Nanobody substitutions against the His-Xaa-Ser system protein HxsD

The target was HxsD, a His-Xaa-Ser system protein from Mucilaginibacter sp. OK283, and the sequence used may represent only one domain of it. The binder was a nanobody of 123 residues, numbered here sequentially along the chain rather than by an antibody scheme. All structures and binding effects described below were inferred by computation, and none was observed in an experiment.

Target sequence: MNKEEKIYELSGIVLRYLTKKITENLRRLYMDVDFQENNIILTAYFETEPSCIELDLLDDIVTNSMVAIADFSVEARVKLFEDFRYDEKHDDLIFAFFDETEYDYDL

Starting nanobody: QVQLVETGGGLVQAGGSLRLSCAASGSISDILAMGWFRQAPGKEREFVATILWKTGRTYYADSVKGRFTISRDNGKNMVYLQMHSLKPEDTAIYYCAAGEYLGPLTERNASYWGQGTQVTVSS

Backbone model:
């Protein structure tokens, strides 16, 4: 299995654990895979500082993914969307909250 | 910069108890996880426990579950490891660690380390 196929497989597993874990404050969730260290970093961008409940929900995604992906460690970074740059490169976008200002009406 | 200082190590009989303390100081606002690792002679350093700083959620190594309890005091910037039913195999240098990632601490994601405190469990 090549790296892109593995990334797709891992993304599909992580995606399963978003159910009931998303609030309107979560703007984006990215996944990056380090195949040398067998480590997955989930980067969560929040509109405002996340509450304790929202951190618990994000940690549920981390914990449940880690159980399902036995050969990989999983951890999350917490960031504010005000620091987000659209030219960031990530292995996959797991979740993005819809924002009409970003919608491409001309596609 | 974050500084971590461990106290509470010592010699204890098998079956005994010990409480380790870790004081955090400095720029701690970005810390999301704190916890403990240990290193026995001739072995690699291994994970013991993590507490998530803001939520209080905990993670434990299987070898210590049910015997060790990690806790925190956010007002004093302290993390504790209460150890019960100690075994000779628990003999190690215990290190406090802290990181800026959500989830269990690892050697990779722990950004700050204390100098360690010796725990010796005799038969």
């Amino acid at each position: 299995m090549n790296k892109e196929e593995k990334i797709y497989e891992l993304s599909g597993i992580v995606l399963r654990y978003l159910t009931k874990k998303i609030t309107e404050n979560l703007r984006r969730l990215y996944m990056d895979v380090d195949f040398q260290e067998n480590n997955i970093i989930l980067t969560a961008y929040f509109e405002t500082e996340p509450s304790c409940i929202e951190l618990d929900l994000l940690d549920d995604i981390v914990t449940n993914s880690m159980v399902a992906i036995a050969d990989f460690s999983v951890e999350a970074r917490v960031k504010l969307f005000e620091d987000f740059r659209y030219d960031e490169k990530h292995d996959d976008l797991i979740f993005a909250f819809f924002d009409e200002t970003e919608y491409d009406y001309d596609l | 910069q974050v500084q971590l200082v461990e106290t509470g190590g010592g010699l204890v009989q098998a079956g005994g108890s010990l409480r380790l303390s870790c004081a955090a100081s400095g720029s701690i606002s970005d810390i999301l996880a704190m916890g403990w690792f240990r290193q026995a002679p001739g072995k690699e350093r291994e994970f013991v426990a993590t507490i998530l700083w803001k939520t209080g959620r905990t993670y434990y190594a299987d070898s210590v579950k049910g015997r060790f309890t990690i806790s925190r005091d956010n007002g004093k910037n302290m993390v504790y490891l209460q150890m019960h039913s100690l075994k000779p195999e628990d003999t190690a240098i215990y290190y406090c660690a802290a990181g800026e990632y959500l989830g269990p601490l690892t050697e990779r994601n722990a950004s700050y380390w204390g100098q360690g405190t010796q725990v010796t469990v005799s038969s």

The site on the target combined a helical face with neighbouring strands. The helical part offered the acidic D56, D59 and D60 alongside C52, L55, L58, V62 and T63. The strands contributed N39, I41, S73 and the stretch from E75 to V78, with E37 and E49 in nearby loops. The nanobody's CDR2 lay mainly against the helical face, CDR3 reached both helix and strands, and CDR1 met target V78. Each step altered the baseline, meaning the best design so far, and was compared with it.

Step 1 made G103->S in CDR3, and with serine present the binder's hold on the target was predicted to loosen greatly. The glycine had only grazed target D59 and V62, and the variant could not be placed on the target with confidence. Glycine takes little room and permits unusual backbone angles, so either property may have been needed here. The substitution was dropped.

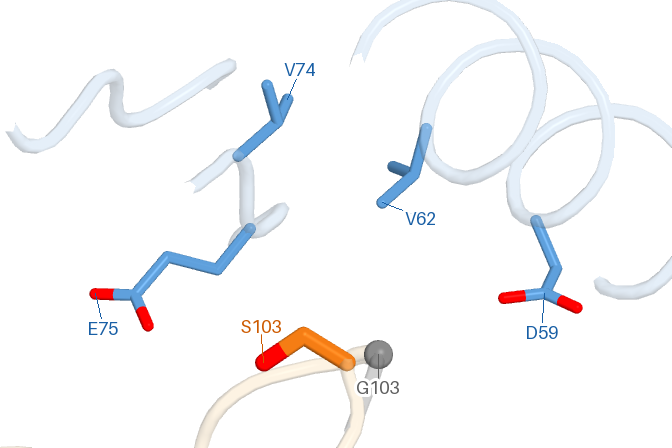
G103->S beside target D59, V62, V74 and E75, with the old side chain in gray, the new one in orange and target residues in blue, as in all the close-ups. The close-ups each come from a single predicted structure, whose polar contacts are dashed; the text goes by what most predictions agree on, which may be fewer bonds.

In step 2, for L102->Y in CDR3, predicted binding was much lower. The leucine had rested against target L58, D59 and A76, while its backbone hydrogen-bonded to the backbone of A76. Tyrosine gave no reliable complex and was discarded. A long, rigid ring probably did not fit where the leucine lay between helix and strand.

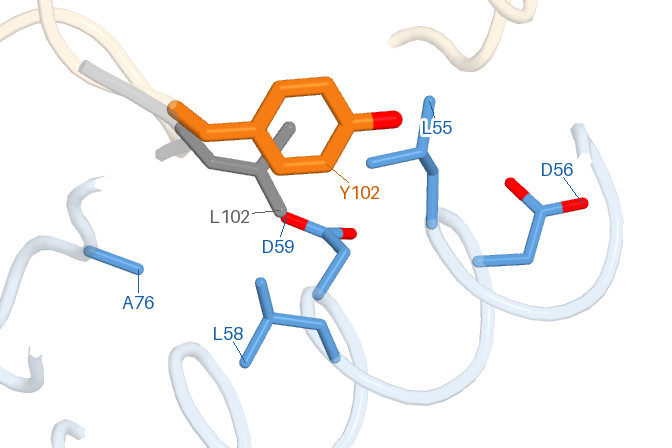
L102->Y with target L55, D56, L58, D59 and A76.

Step 3 introduced L102->F, which sharply decreased the binder's computed affinity. Again no dependable binding mode replaced the leucine's contacts, and leucine stayed. Phenylalanine lacks tyrosine's hydroxyl, so the shared difficulty was more likely the size and shape of the ring than its polarity.

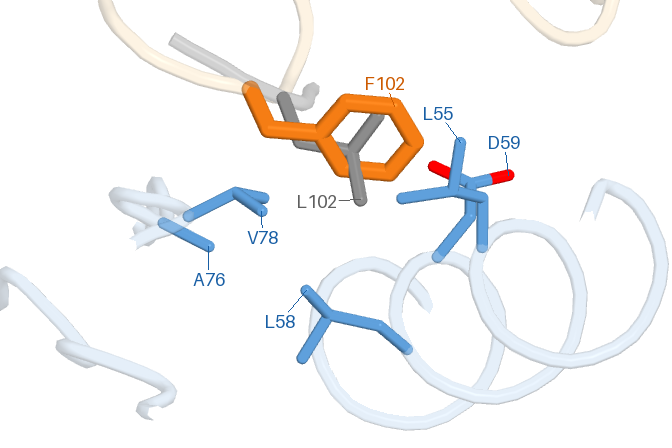
L102->F with target L55, L58, D59, A76 and V78.

With Y101->K in CDR3, step 4, the binder's grip was expected to stay about the same. The tyrosine had lain across target I41, E75, A76 and R77. Lysine lost I41 but kept the others and formed a salt bridge with E75, while bringing its positive charge close to R77. Binder R57 also gained hydrogen bonds to target T63 and the backbone of D59. Gains and losses apparently cancelled, and the baseline kept tyrosine.

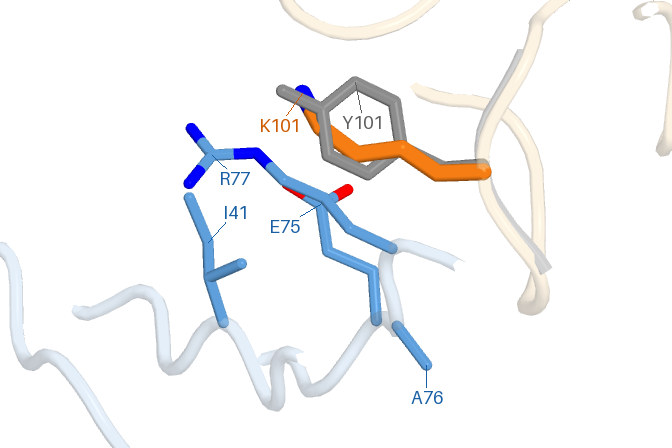
Y101->K with target I41, E75, A76 and R77.

For R108->Y in CDR3, step 5, modelled binding was lower. The arginine had packed against and hydrogen-bonded to target N39, and had formed a salt bridge with E75. Tyrosine merely brushed target E37, and binder Y101 lost its contact with target I41. A neutral ring seemed a poor replacement for a long cation on this polar, acidic patch, so arginine remained.

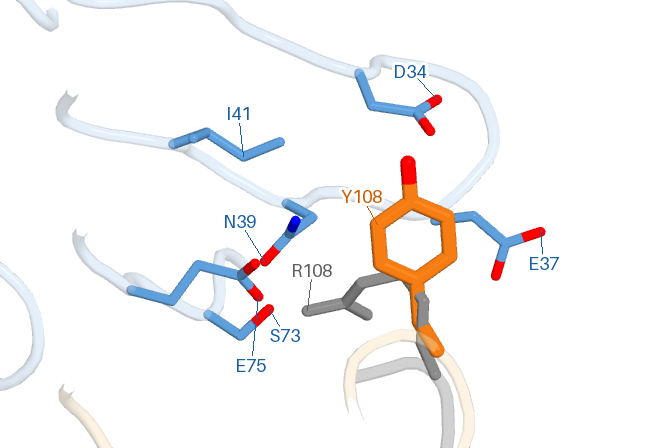
R108->Y with target D34, E37, N39, I41, S73 and E75.

Introducing G103->A in step 6 greatly reduced predicted affinity. Where glycine had lightly touched target D59 and V62, alanine pressed against E75. Binder N109 lost its packing on that glutamate, while binder R108 gained contact with target E37. Even a methyl group therefore appeared to rearrange the contacts of CDR3, and it was not kept.

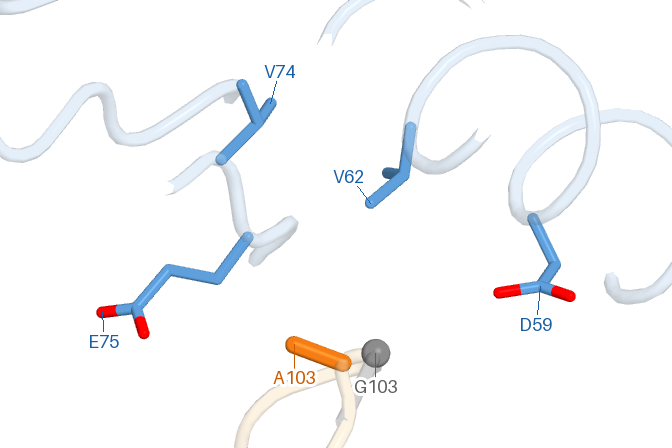
G103->A with target D59, V62, V74 and E75.

Step 7 tried G103->N, with which the modelled hold weakened severely. No trustworthy arrangement of the complex emerged, and glycine stayed. Asparagine tolerates some of the backbone angles that glycine favors, so the result hinted that lack of room mattered as well as backbone shape.

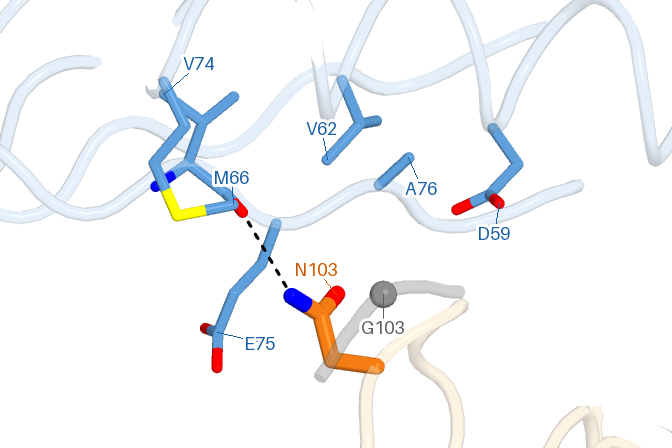
G103->N with target D59, V62, M66, V74, E75 and A76.

In step 8, for L32->Y in CDR1, predicted binding was much higher. Leucine had reached only target V78, whereas tyrosine spanned V78 and L55, linking strand and helix. CDR2 adjusted too. Binder T55 gained a hydrogen bond to target D56, binder R57 moved its packing from target D59 to D56, and binder Y59 exchanged its hydrogen bond to target T63 for packing. The salt bridge from binder K54 to target E49 was lost. Better coverage of the hydrophobic patch plausibly outweighed that loss, and this variant became the baseline.

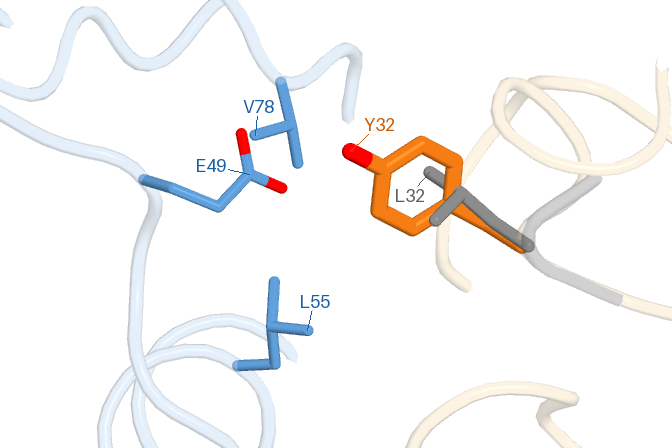
L32->Y with target E49, L55 and V78.

Step 9 introduced R57->N in CDR2 and strongly decreased the expected affinity. Arginine had formed salt bridges with target D56, D59 and D60, besides packing on D56 and hydrogen-bonding to its backbone. Asparagine managed only hydrogen bonds to D56 and D59. Binder T55 lost its hydrogen bond to target D56, and binder L102 its contact with target L55. The salt bridge from binder K54 to target E49 returned without rescuing the design. The acidic cluster seemed to need a positive charge, and arginine was retained.

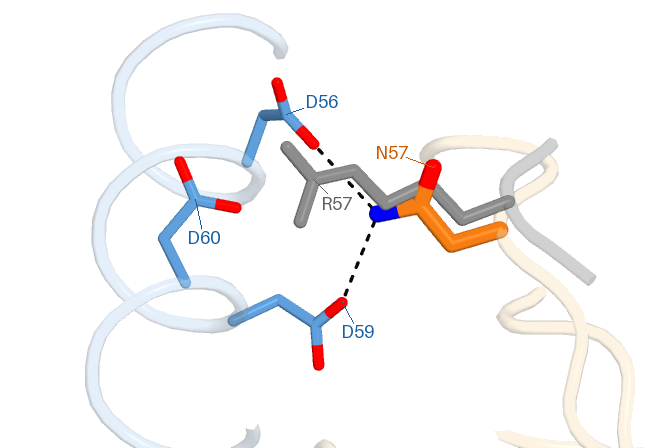
R57->N with target D56, D59 and D60.

With N109->Y in CDR3, step 10, the binder's hold was predicted to slacken greatly. Asparagine had packed on and hydrogen-bonded to target E75. Tyrosine packed on target N39, I41 and E75 and hydrogen-bonded to N39, but binder R108 lost its own contacts with N39. The ring apparently displaced a useful neighbour, so its wider reach brought no net benefit, even with a new hydrogen bond from binder T106 to target E75. It was set aside.

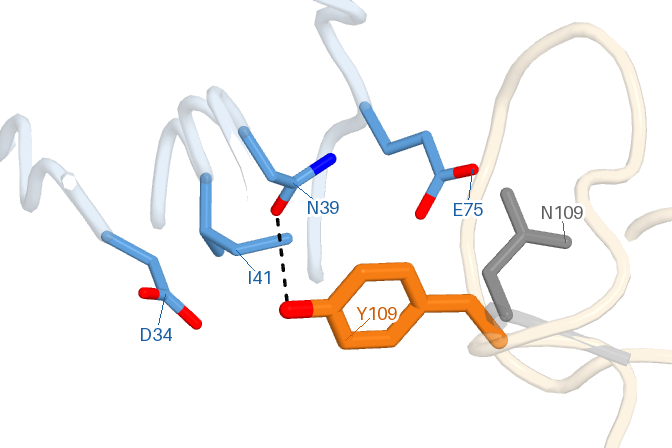
N109->Y with target D34, N39, I41 and E75.

For R57->K in step 11, computed binding was lower. Lysine kept the salt bridges with target D59 and D60 but lost the arginine's contacts with D56, as did binder T55. The penalty was smaller than with asparagine, suggesting that charge supplied part of the benefit and arginine's broad guanidinium group the rest. The baseline was unchanged.

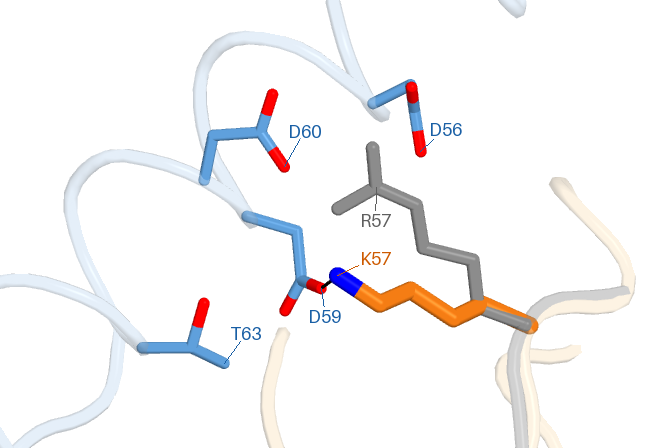
R57->K with target D56, D59, D60 and T63.

Step 12 introduced P104->L and N109->Y together in CDR3, decreasing predicted affinity. Proline had packed on target M66, while leucine only skimmed M66 and E75. The tyrosine gave up the asparagine's contacts with target E75 for N39 and I41, again at the expense of binder R108. The pair fared less badly than N109->Y alone, so the leucine may have softened the penalty, but neither was kept.

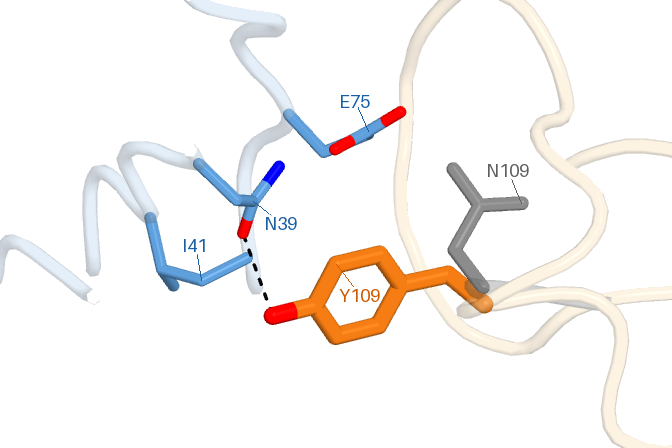
N109->Y, one of the substitutions in this step, with target N39, I41 and E75.

Step 13 made G103->L, and the binder's grip was expected to loosen drastically. The variant had no credible bound position, and glycine stayed. Small, polar and now larger hydrophobic replacements had all fared poorly, consistent with a tight spot in the loop that had no room for a side chain.

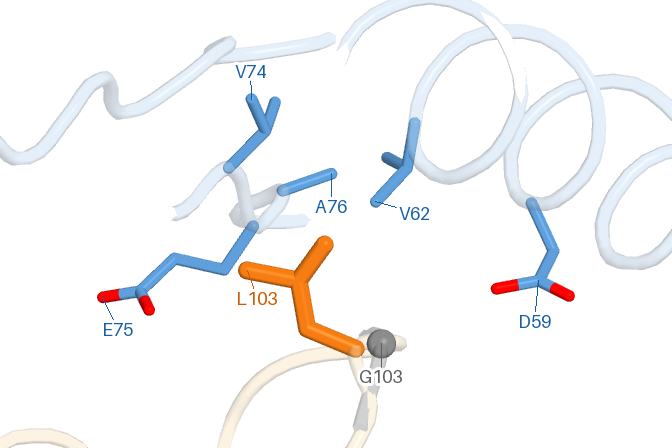
G103->L, laid onto the baseline's pose, with target D59, V62, V74, E75 and A76.

In step 14, for S29->D in CDR1 combined with P104->M in CDR3, modelled binding was higher. Neither serine nor aspartate at binder position 29 made steady contact with the target, and methionine touched target M66 more lightly than proline had. Binder Y59 regained its hydrogen bond to target T63 in place of packing. These contacts did not clearly explain the gain, and neither substitution could be credited alone. Both entered the baseline.

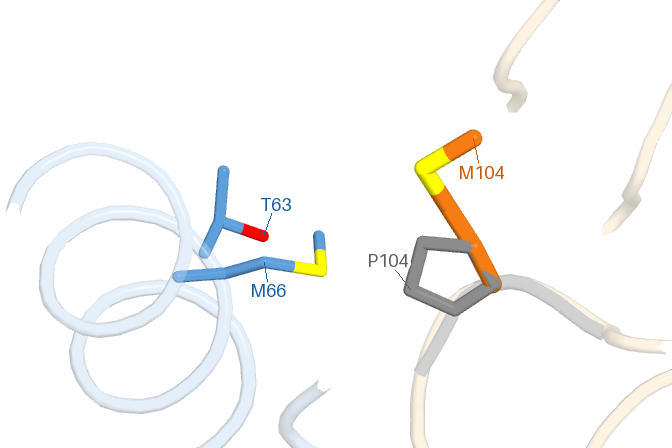
P104->M, one of the substitutions in this step, with target T63 and M66.

Introducing L102->F into this newer baseline in step 15 sharply lowered computed affinity. The leucine now lay against target L55 as well as L58, D59 and A76, and phenylalanine again gave no convincing complex. The intervening changes had apparently made no space for a ring, so leucine remained.

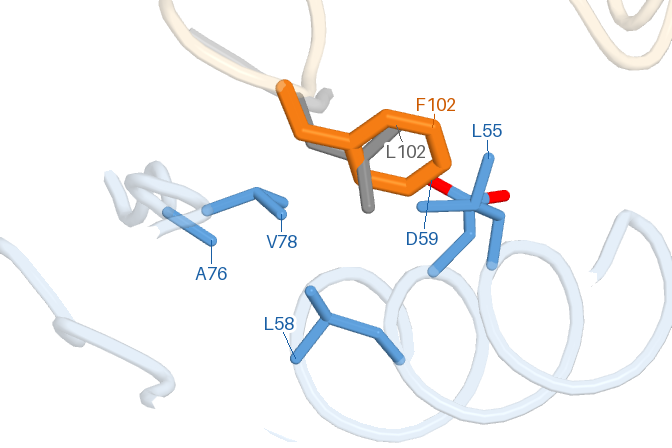
L102->F in the newer baseline, with target L55, L58, D59, A76 and V78.

With I28->L in CDR1, step 16, the binder's hold was predicted to tighten. Neither residue made steady contact with the target, so the interface offered no explanation. An indirect effect on the shape of CDR1 was possible but unproven. The substitution was carried forward.

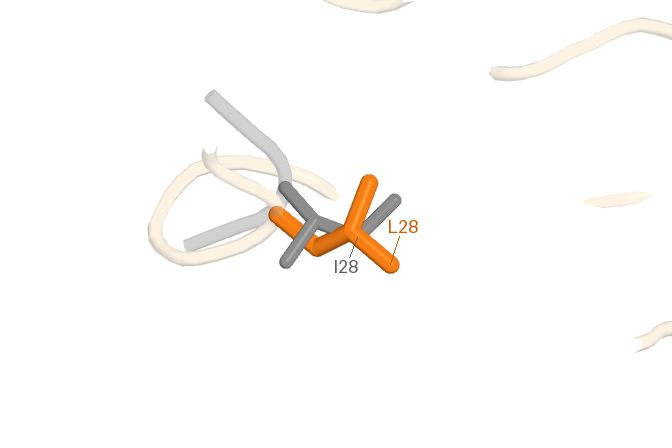
I28->L, with no target residue close enough to be drawn.

For Y32->E in step 17, expected binding was much lower. Glutamate barely reached target V78 and lost the tyrosine's contact with L55. Binder L102 picked up target V78, while binder T55 lost target C52. A carboxylate was presumably ill suited to a hydrophobic patch on an otherwise acidic surface, and tyrosine stayed.

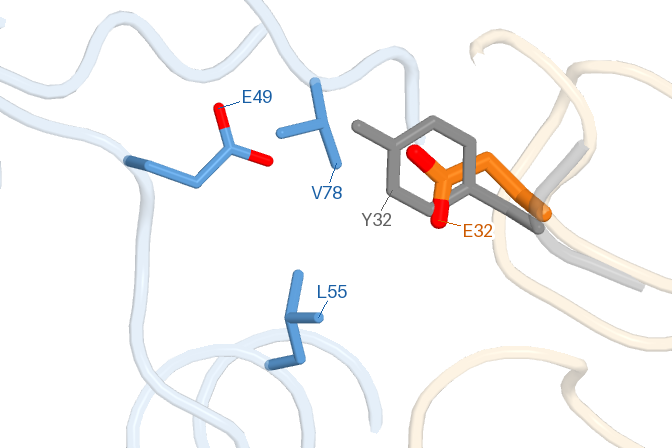
Y32->E with target E49, L55 and V78.

Step 18 introduced Y32->D and R108->K together, greatly decreasing predicted affinity. The variant could not be positioned reliably. In the baseline, the tyrosine had covered target L55 and V78, and the arginine had engaged target E37, N39, S73 and E75. The result with Y32->E made the aspartate a reasonable suspect, but the lysine's share could not be separated. Neither was adopted.

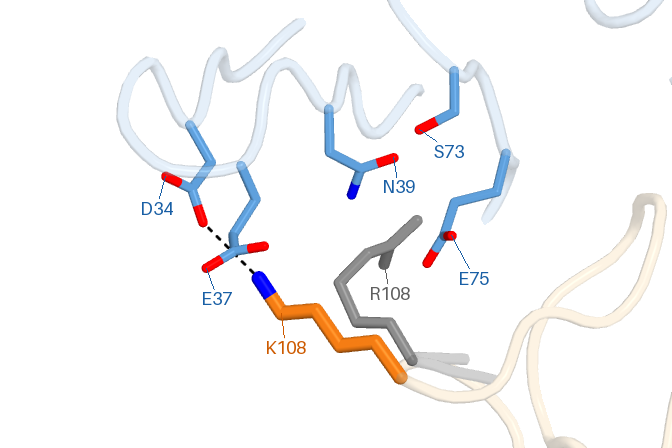
R108->K, one of the substitutions in this step, with target D34, E37, N39, S73 and E75.

The best design overall was the baseline from step 16, carrying I28->L, S29->D, L32->Y and P104->M. It was predicted to bind far better than the starting nanobody, and its interface was modelled with confidence.

Final nanobody: QVQLVETGGGLVQAGGSLRLSCAASGSLDDIYAMGWFRQAPGKEREFVATILWKTGRTYYADSVKGRFTISRDNGKNMVYLQMHSLKPEDTAIYYCAAGEYLGMLTERNASYWGQGTQVTVSS

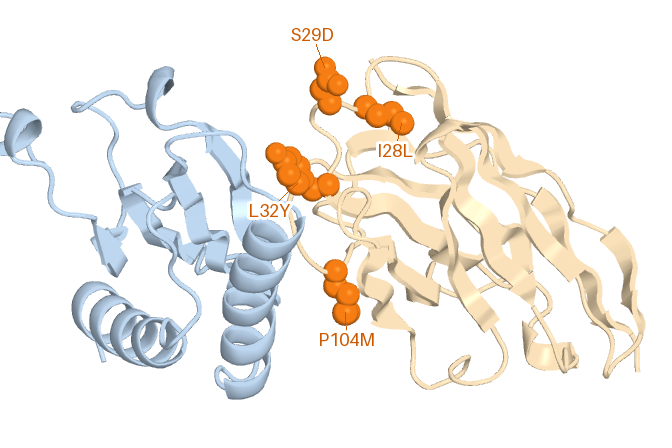
The whole final complex, with the target in pale blue, the binder in pale orange and the side chains that differ from the start as orange spheres.

On the target's helical face, the predictions favored arginine at binder position 57 against the acidic D56, D59 and D60, supported by hydrogen bonds from binder T55 and Y59. Between helix and strand, they favored tyrosine at binder position 32 over target L55 and V78, and leucine at 102 against target L55, L58 and A76, followed by glycine at 103. On the strands, they favored binder R108 and the compact, polar N109 around target N39 and E75, while binder position 101 accepted tyrosine or lysine. Binder L28 and the pairing of D29 with M104 were also favored, though for no clear structural reason. The predictions argued against an acid at binder position 32, a shorter or neutral residue at 57, aromatic rings at 102, 108 or 109, and every side chain tried at 103.